Designing a minibinder against a MazF toxin

The target was an mRNA-degrading endonuclease from Micromonosporaceae, the toxin of a MazEF toxin-antitoxin module.

Target sequence: MMTSSPVVQGGIYWVTDTDISLPPNHDRKTHPRRPVVVLTGPDTNSHAGWRFVLVAPISSESTRKTVYCVKLSAGEGNVASKCWVRVPAVQPLMKDQLTDMIGILPAQRLEEIQARLWQYLGLVDLDEPTQ

Starting 80-residue binder: DEREVRRLMIRAYALPLLQFQVAYFKEMKGSDKDKGLIERIMEIVEALLKEVGDSDSEDSKFFRRKLQKLKKILKKLLAQ

Structure prediction before any mutation:
Amino acid sequence: MMTSSPVVQGGIYWVTDTDISLPPNHDRKTHPRRPVVVLTGPDTNSHAGWRFVLVAPISSESTRKTVYCVKLSAGEGNVASKCWVRVPAVQPLMKDQLTDMIGILPAQRLEEIQARLWQYLGLVDLDEPTQ
Amino acid sequence: DEREVRRLMIRAYALPLLQFQVAYFKEMKGSDKDKGLIERIMEIVEALLKEVGDSDSEDSKFFRRKLQKLKKILKKLLAQ
């Protein structure tokens, strides 16, 4: 019996690039597809009656990063090359907009993304230098 | 219908971010400094519960259930 796997927290998935808002929308280079990382937890991800996940898009473009972006090296979560998780661009997507899984981030990297989201939302006032 | 789409998108943002905020406070053990912020989050959860009311759609039932769970956690944090 074949079943589709539920969406995995920290999973990196392909989506159609035009389904993602990634400012500045006017000036960015669009691709046929773009990786995103799923931030929502298993209960939300697996529930058939809830259509949404929260994602952060991933971009190889270094000139648009902010201090809240998390850099991934090639091989992390099976990404092909150096790239950045753009935490300020977190947004909901429909679960059915996610297509093939690329990989799954290690827990430590997911925790970094979560910490950057806490900082971005103003929940954490860290007294450390930002880059 | 644009009004319904807007309502669903607000919920799609709100639920995971509220869950993320409440998880932070649960993990970090509340302090007196945190009580004001926890109370404000409780007000937001209660406002969302009022807005969803007794709506019968599957997404509304899920949303209500999760908000009620968050409310219980917030009450415990405020009572400690």

The site on the target included the aromatic residues Trp50, Phe52 and Trp118, several leucines, and the charged Asp43 and Arg51. All structures and effects on binding described here were computed, with nothing measured in the lab.

D34L/L37K/D59E presumably made the binder far superior to the starting design, which had no reliable placement on the target. Binder Glu59 lay against target Trp50 and formed a salt bridge with Arg51, perhaps helped by glutamate's extra reach. Binder Lys37 hydrogen-bonded to the backbone of target Gly122, and binder Leu34 grazed target Leu123. No single edit could be credited, and all three were carried forward.

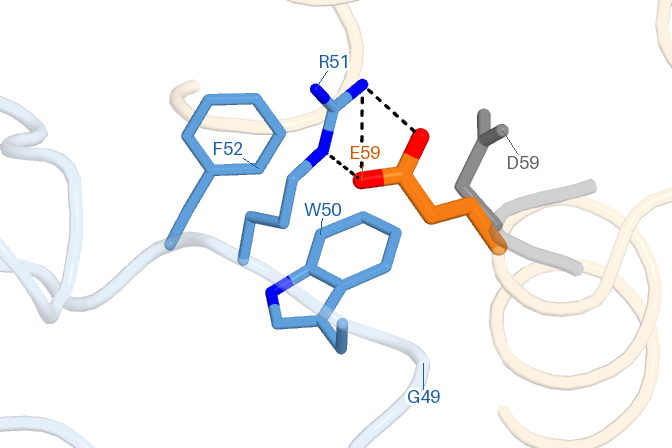
D59E, with the old side chain gray, the new one orange, and target Gly49, Trp50, Arg51 and Phe52 blue. Throughout, dashed lines are the polar contacts of just the one model drawn; only those that persist from model to model count as bonds in the text.

The F20A variant was predicted to perform far worse than the best design so far. Phe20, in the binder's first helix, had nestled against target Leu39, Leu54, Gln114 and Leu117. Alanine kept only the backbone hydrogen bond to target Trp118, suggesting that this version of the binder relied on the ring's packing.

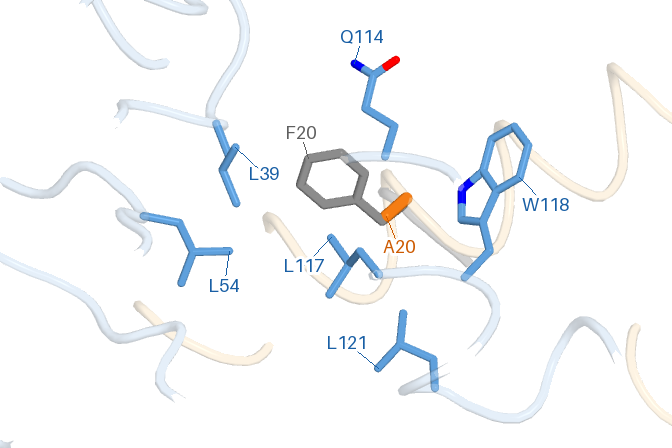
F20A beside target Leu39, Leu54, Gln114, Leu117 and Trp118.

With F20A/Q21E/K26V/E59D in place, the modelled binder fell far short of the best design so far and had no dependable pose. Besides removing the ring, the edits put a charge where binder Gln21 had met target Leu121 and Leu123, and shortened the acid that paired with target Arg51. Binder Lys26 had made no lasting contact.

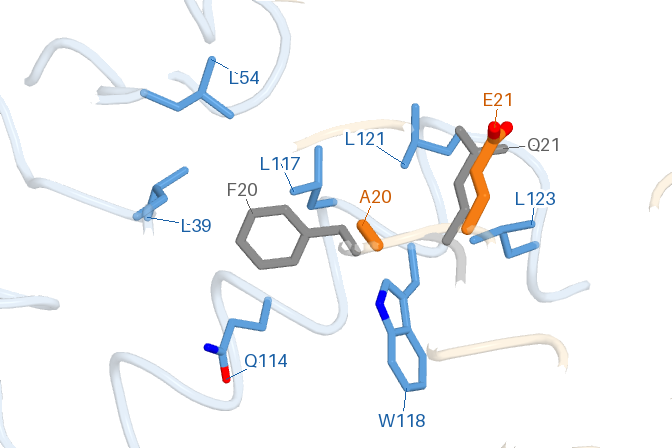
F20A and Q21E with target Leu54, Leu117, Leu121 and Leu123.

With V5L/L17I/E27M, the binder was expected to bind less tightly. Its Ile17 rested on target Leu121, replacing faint contacts with Leu54 and Leu117. Binder Met27 reached target Trp118, while binder position 5 stayed out of contact. The added packing does not explain the decline.

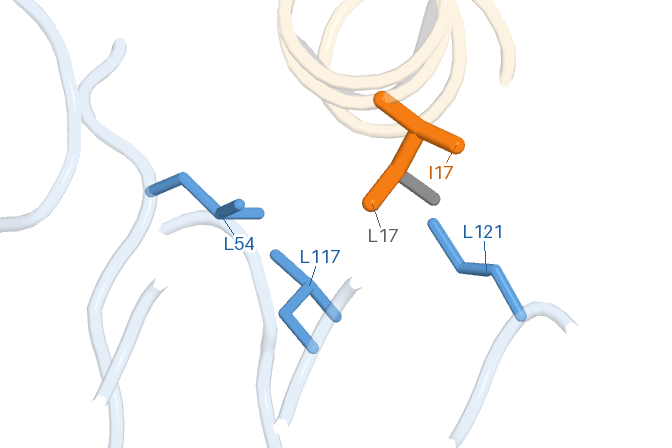
L17I among target Leu54, Leu117 and Leu121.

In the L34V/K37Q/E58Q variant, predicted recognition of the target was much poorer. Binder Gln37 lacked lysine's hydrogen bond to target Gly122, and binder Val34 no longer brushed target Leu123. Binder position 58 remained peripheral. A looser hold by the second helix may have contributed.

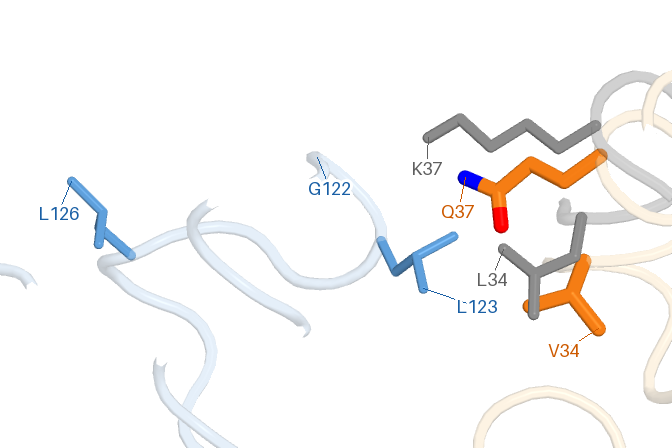
K37Q and L34V near target Gly122, Leu123 and Leu126.

L15F/F20L/F62Y made the binder far inferior in the predictions, leaving its placement uncertain. All three positions had packed against the target: 15 on Trp50, 20 on the patch around Leu117, and 62 on His47 and Trp50. The replacements were still largely hydrophobic, so shape probably mattered too.

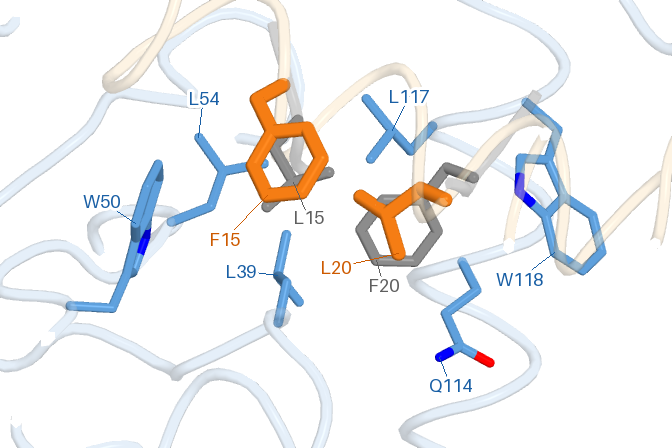
F20L and L15F with target Leu39, Trp50, Leu54 and Leu117.

The Q21Y/Y24W/R65S variant was computed to perform much worse than the best design so far. The new rings kept the same packing partners around target Leu123, but binder Trp24 lost tyrosine's hydrogen bond to that residue's backbone. Binder Ser65 lost arginine's bond to target His47, and binder Phe20 slipped off target Leu54. Extra bulk apparently did not compensate.

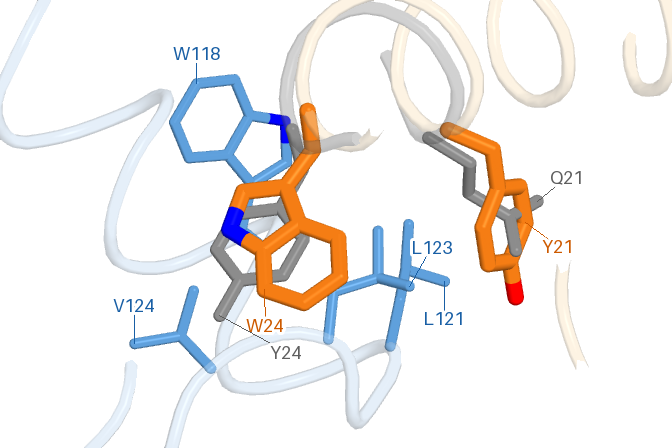
Y24W and Q21Y against target Trp118, Leu121, Leu123 and Val124.

With R11Q/Q21I/E59W in place, the modelled binder underperformed the best design so far. Its Gln11 and Ile21 kept the earlier contacts, while its Trp59 lay on target Trp50 and Phe52 but could not form a salt bridge with Arg51. Binder Met9 picked up target Phe52, and binder Arg65 let go of target His47. The lost polar contacts may have outweighed the new packing.

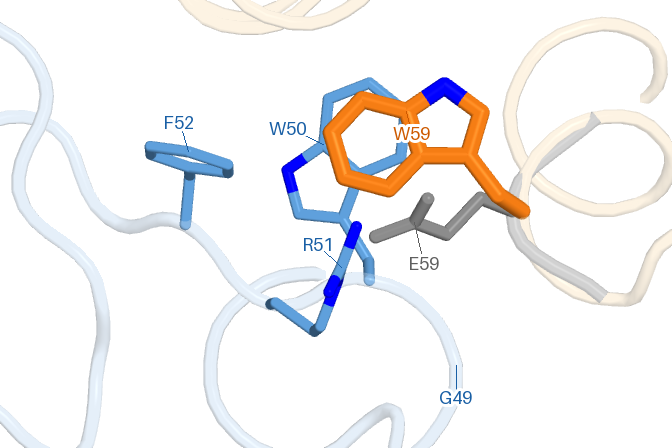
E59W beside target Trp50, Arg51 and Phe52.

With L15I/F20Y/A23G/Y24F, binding was expected to be far weaker. Binder Tyr20 gained a hydrogen bond to the backbone of target Leu39, but binder Phe24 had no hydroxyl to offer target Leu123. Binder residues 15 and 63 both came off target Trp50. Glycine at binder position 23 gave up a light contact with target Trp118 and may have loosened the helix.

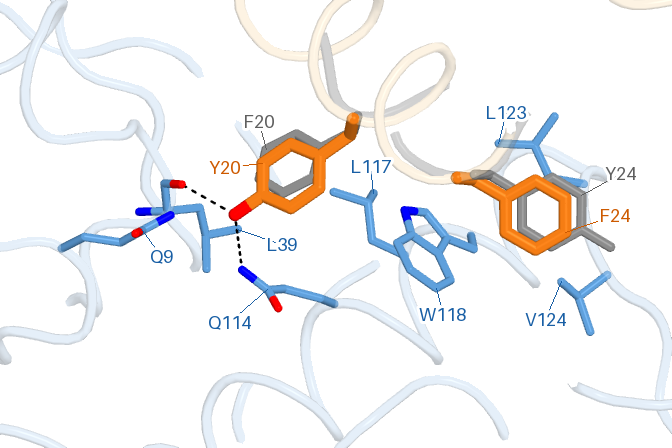
F20Y and Y24F with target Leu39, Trp118, Leu123 and Val124.

In the L17I/Q21F/F62Y/R65S variant, computed recognition was far poorer. Binder Tyr62 added hydrogen bonds to target Asp43 and Thr44, and binder Ile17 and Phe21 both lay on target Leu121. However, binder position 65 lost its bond to target His47, and binder Phe20 left target Gln114. New hydrogen bonds need not bring a net gain, since polar groups must shed water to form them.

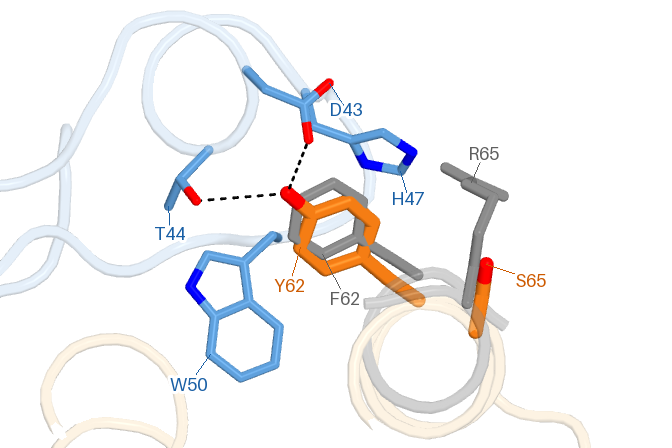
F62Y and R65S near target Asp43, Thr44, His47 and Trp50.

L8N alone was predicted to make the binder inferior to the best design so far. Asparagine still sat on target Phe52, and binder Leu17 gained packing on target Leu117. A small, neutral amide was probably a poorer partner than leucine for the aromatic ring.

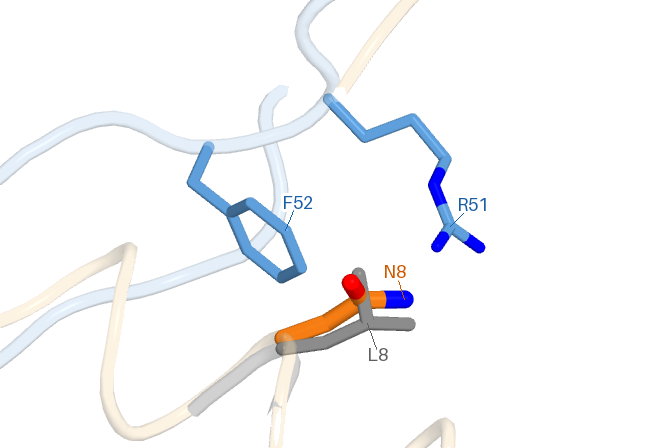
L8N beside target Arg51 and Phe52.

The A12W/P16D/E27Q/E58A variant performed far worse in the predictions, with no trustworthy pose. Binder Ala12 had fitted against target Phe52 and Pro92, and binder Pro16 against target Thr40 and Leu54. A bulky ring and a charge plausibly disrupted these close fits. The two replaced glutamates had made little or no contact.

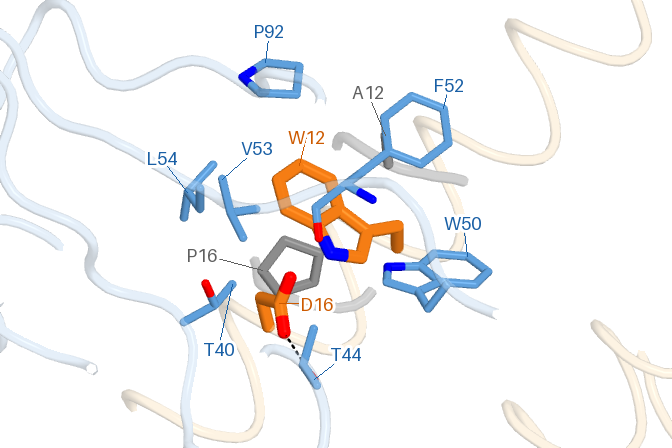
A12W and P16D with target Thr40, Phe52, Leu54 and Pro92.

With L8N/F20A/K66Q in place, the modelled binder lagged far behind the best design so far and could not be placed reliably. Two edits that had each been unfavorable alone were joined by one removing the charge that paired binder Lys66 with target Asp43.

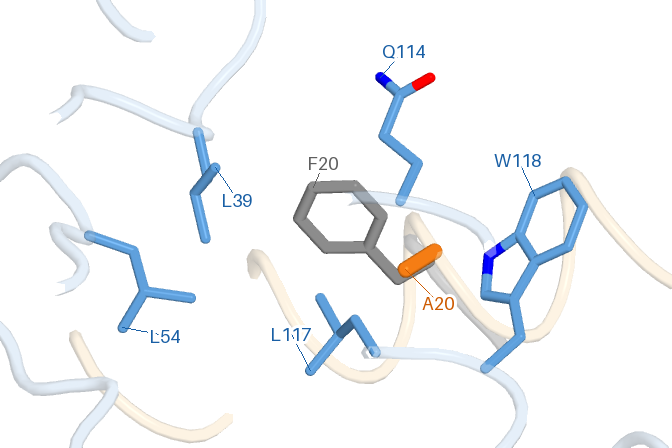
F20A among target Leu39, Leu54, Gln114 and Leu117.

With L17I/F20M/G53K/S55E, the binder was expected to bind much less tightly. Its Met20 kept only target Leu117 from the ring's partners and lost the backbone bond to Trp118, a possible cause of the drop. Binder Ile17 met target Leu121, and binder Glu59 gained contacts with target Arg51. The binder's two edited loop residues made no steady contact.

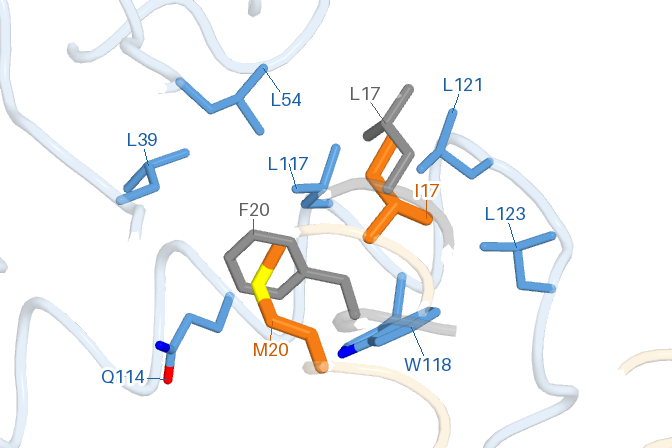
F20M and L17I with target Leu54, Leu117, Trp118 and Leu121.

In the A23K variant, predicted recognition improved over the best design so far. Alanine had only grazed target Trp118, whereas lysine packed against it, probably because its long hydrocarbon stem could lie along the indole ring. Binder Leu17 also settled onto target Leu117. This edit was carried forward.

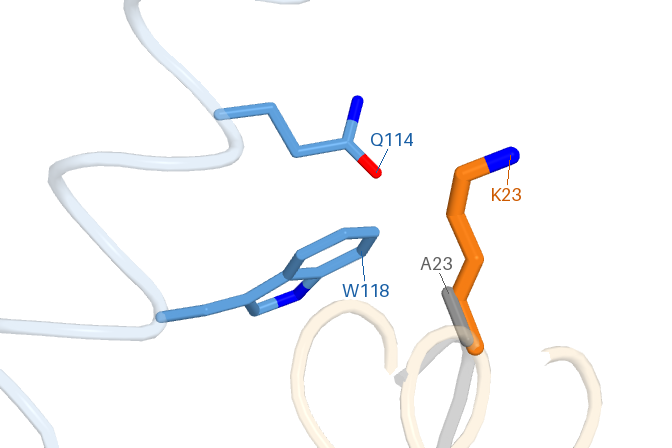
A23K beside target Gln114 and Trp118.

E27M left the binder on par with the best design so far in predicted binding. Methionine turned a glancing contact with target Trp118 into packing, and binder Lys23 gained a hydrogen bond to target Gln114. Binder Lys33, however, lost a salt bridge to target Glu128. These changes may have cancelled out, and the variant was not kept.

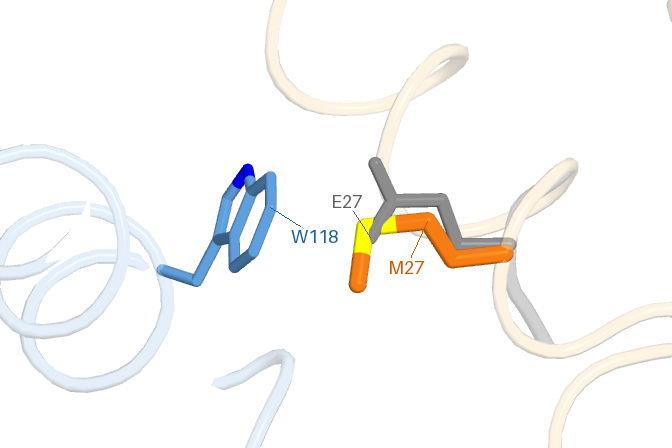
E27M next to target Trp118.

The L8E/P16G/F20A/E27M variant was predicted to perform better than the best design so far, and all four edits were kept. Binder Glu8 formed a salt bridge with target Arg51 and rested on Phe52, both of which leucine had by then only brushed. Binder Met27 lay on target Trp118. Binder Gly16 and Ala20 gave up most of the packing around target Leu54, though the backbone bond to Trp118 survived.

Elsewhere, binder Val5 and Met9 gained target Phe52, and binder Ala12 traded target Pro92 for Trp50. Binder Tyr13 and Leu17 lost their packing on target Gln91 and Leu117, respectively. Perhaps shrinking positions 16 and 20 together let the helix sit differently, which would explain why F20A was tolerated here but costly alone. The gain cannot be assigned to any one edit.

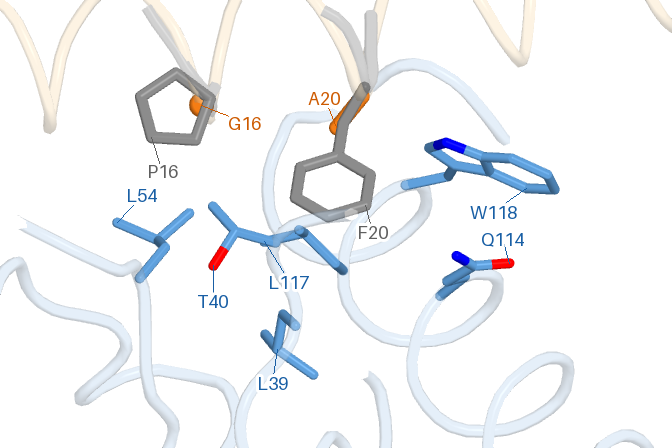
F20A and P16G with target Leu39, Thr40, Leu54, Leu117 and Trp118.

That variant was the best overall, with a confidently modelled interface and far better predicted binding than the start. It carried L8E/P16G/F20A/A23K/E27M/D34L/L37K/D59E.

Final sequence: DEREVRREMIRAYALGLLQAQVKYFKMMKGSDKLKGKIERIMEIVEALLKEVGDSDSEESKFFRRKLQKLKKILKKLLAQ

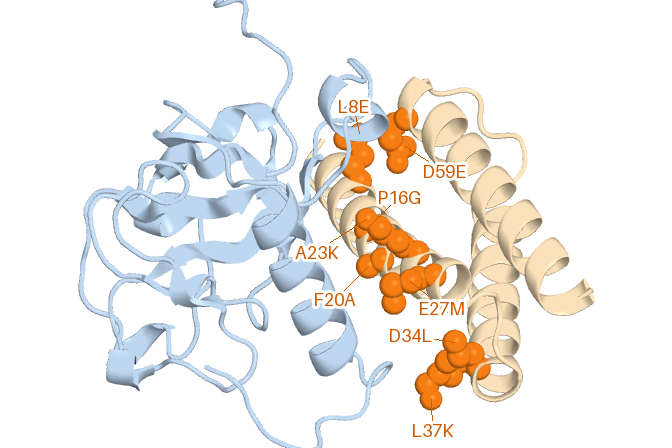
The final complex, with the target pale blue, the binder pale orange, and side chains that differ from the start as orange spheres.

The predictions favored a binder that covered two aromatic patches on this target. Around target Trp50 and Phe52, that meant nonpolar side chains at binder positions 5, 9 and 15, a small one at 12, and phenylalanines at 62 and 63, with binder Tyr13 on nearby target Leu54 and Pro92. Complementary charges bordered this patch: binder glutamates at 8 and 59 near target Arg51, and binder Lys66 opposite target Asp43. Around target Trp118 and Leu123, the favored design had long side chains at binder positions 23, 27 and 37, glutamine at 21, tyrosine at 24 and phenylalanine at 25.

Between the patches, binder position 20 favored phenylalanine while Pro16 was present, and alanine succeeded only alongside Glu8, Gly16 and Met27. The predictions argued against removing that ring in isolation or putting asparagine at binder position 8. More tentatively, since the edits came in groups, they also disfavored bulk at 12, charge at 16, and giving up polar contacts at 24, 37, 59 or 65.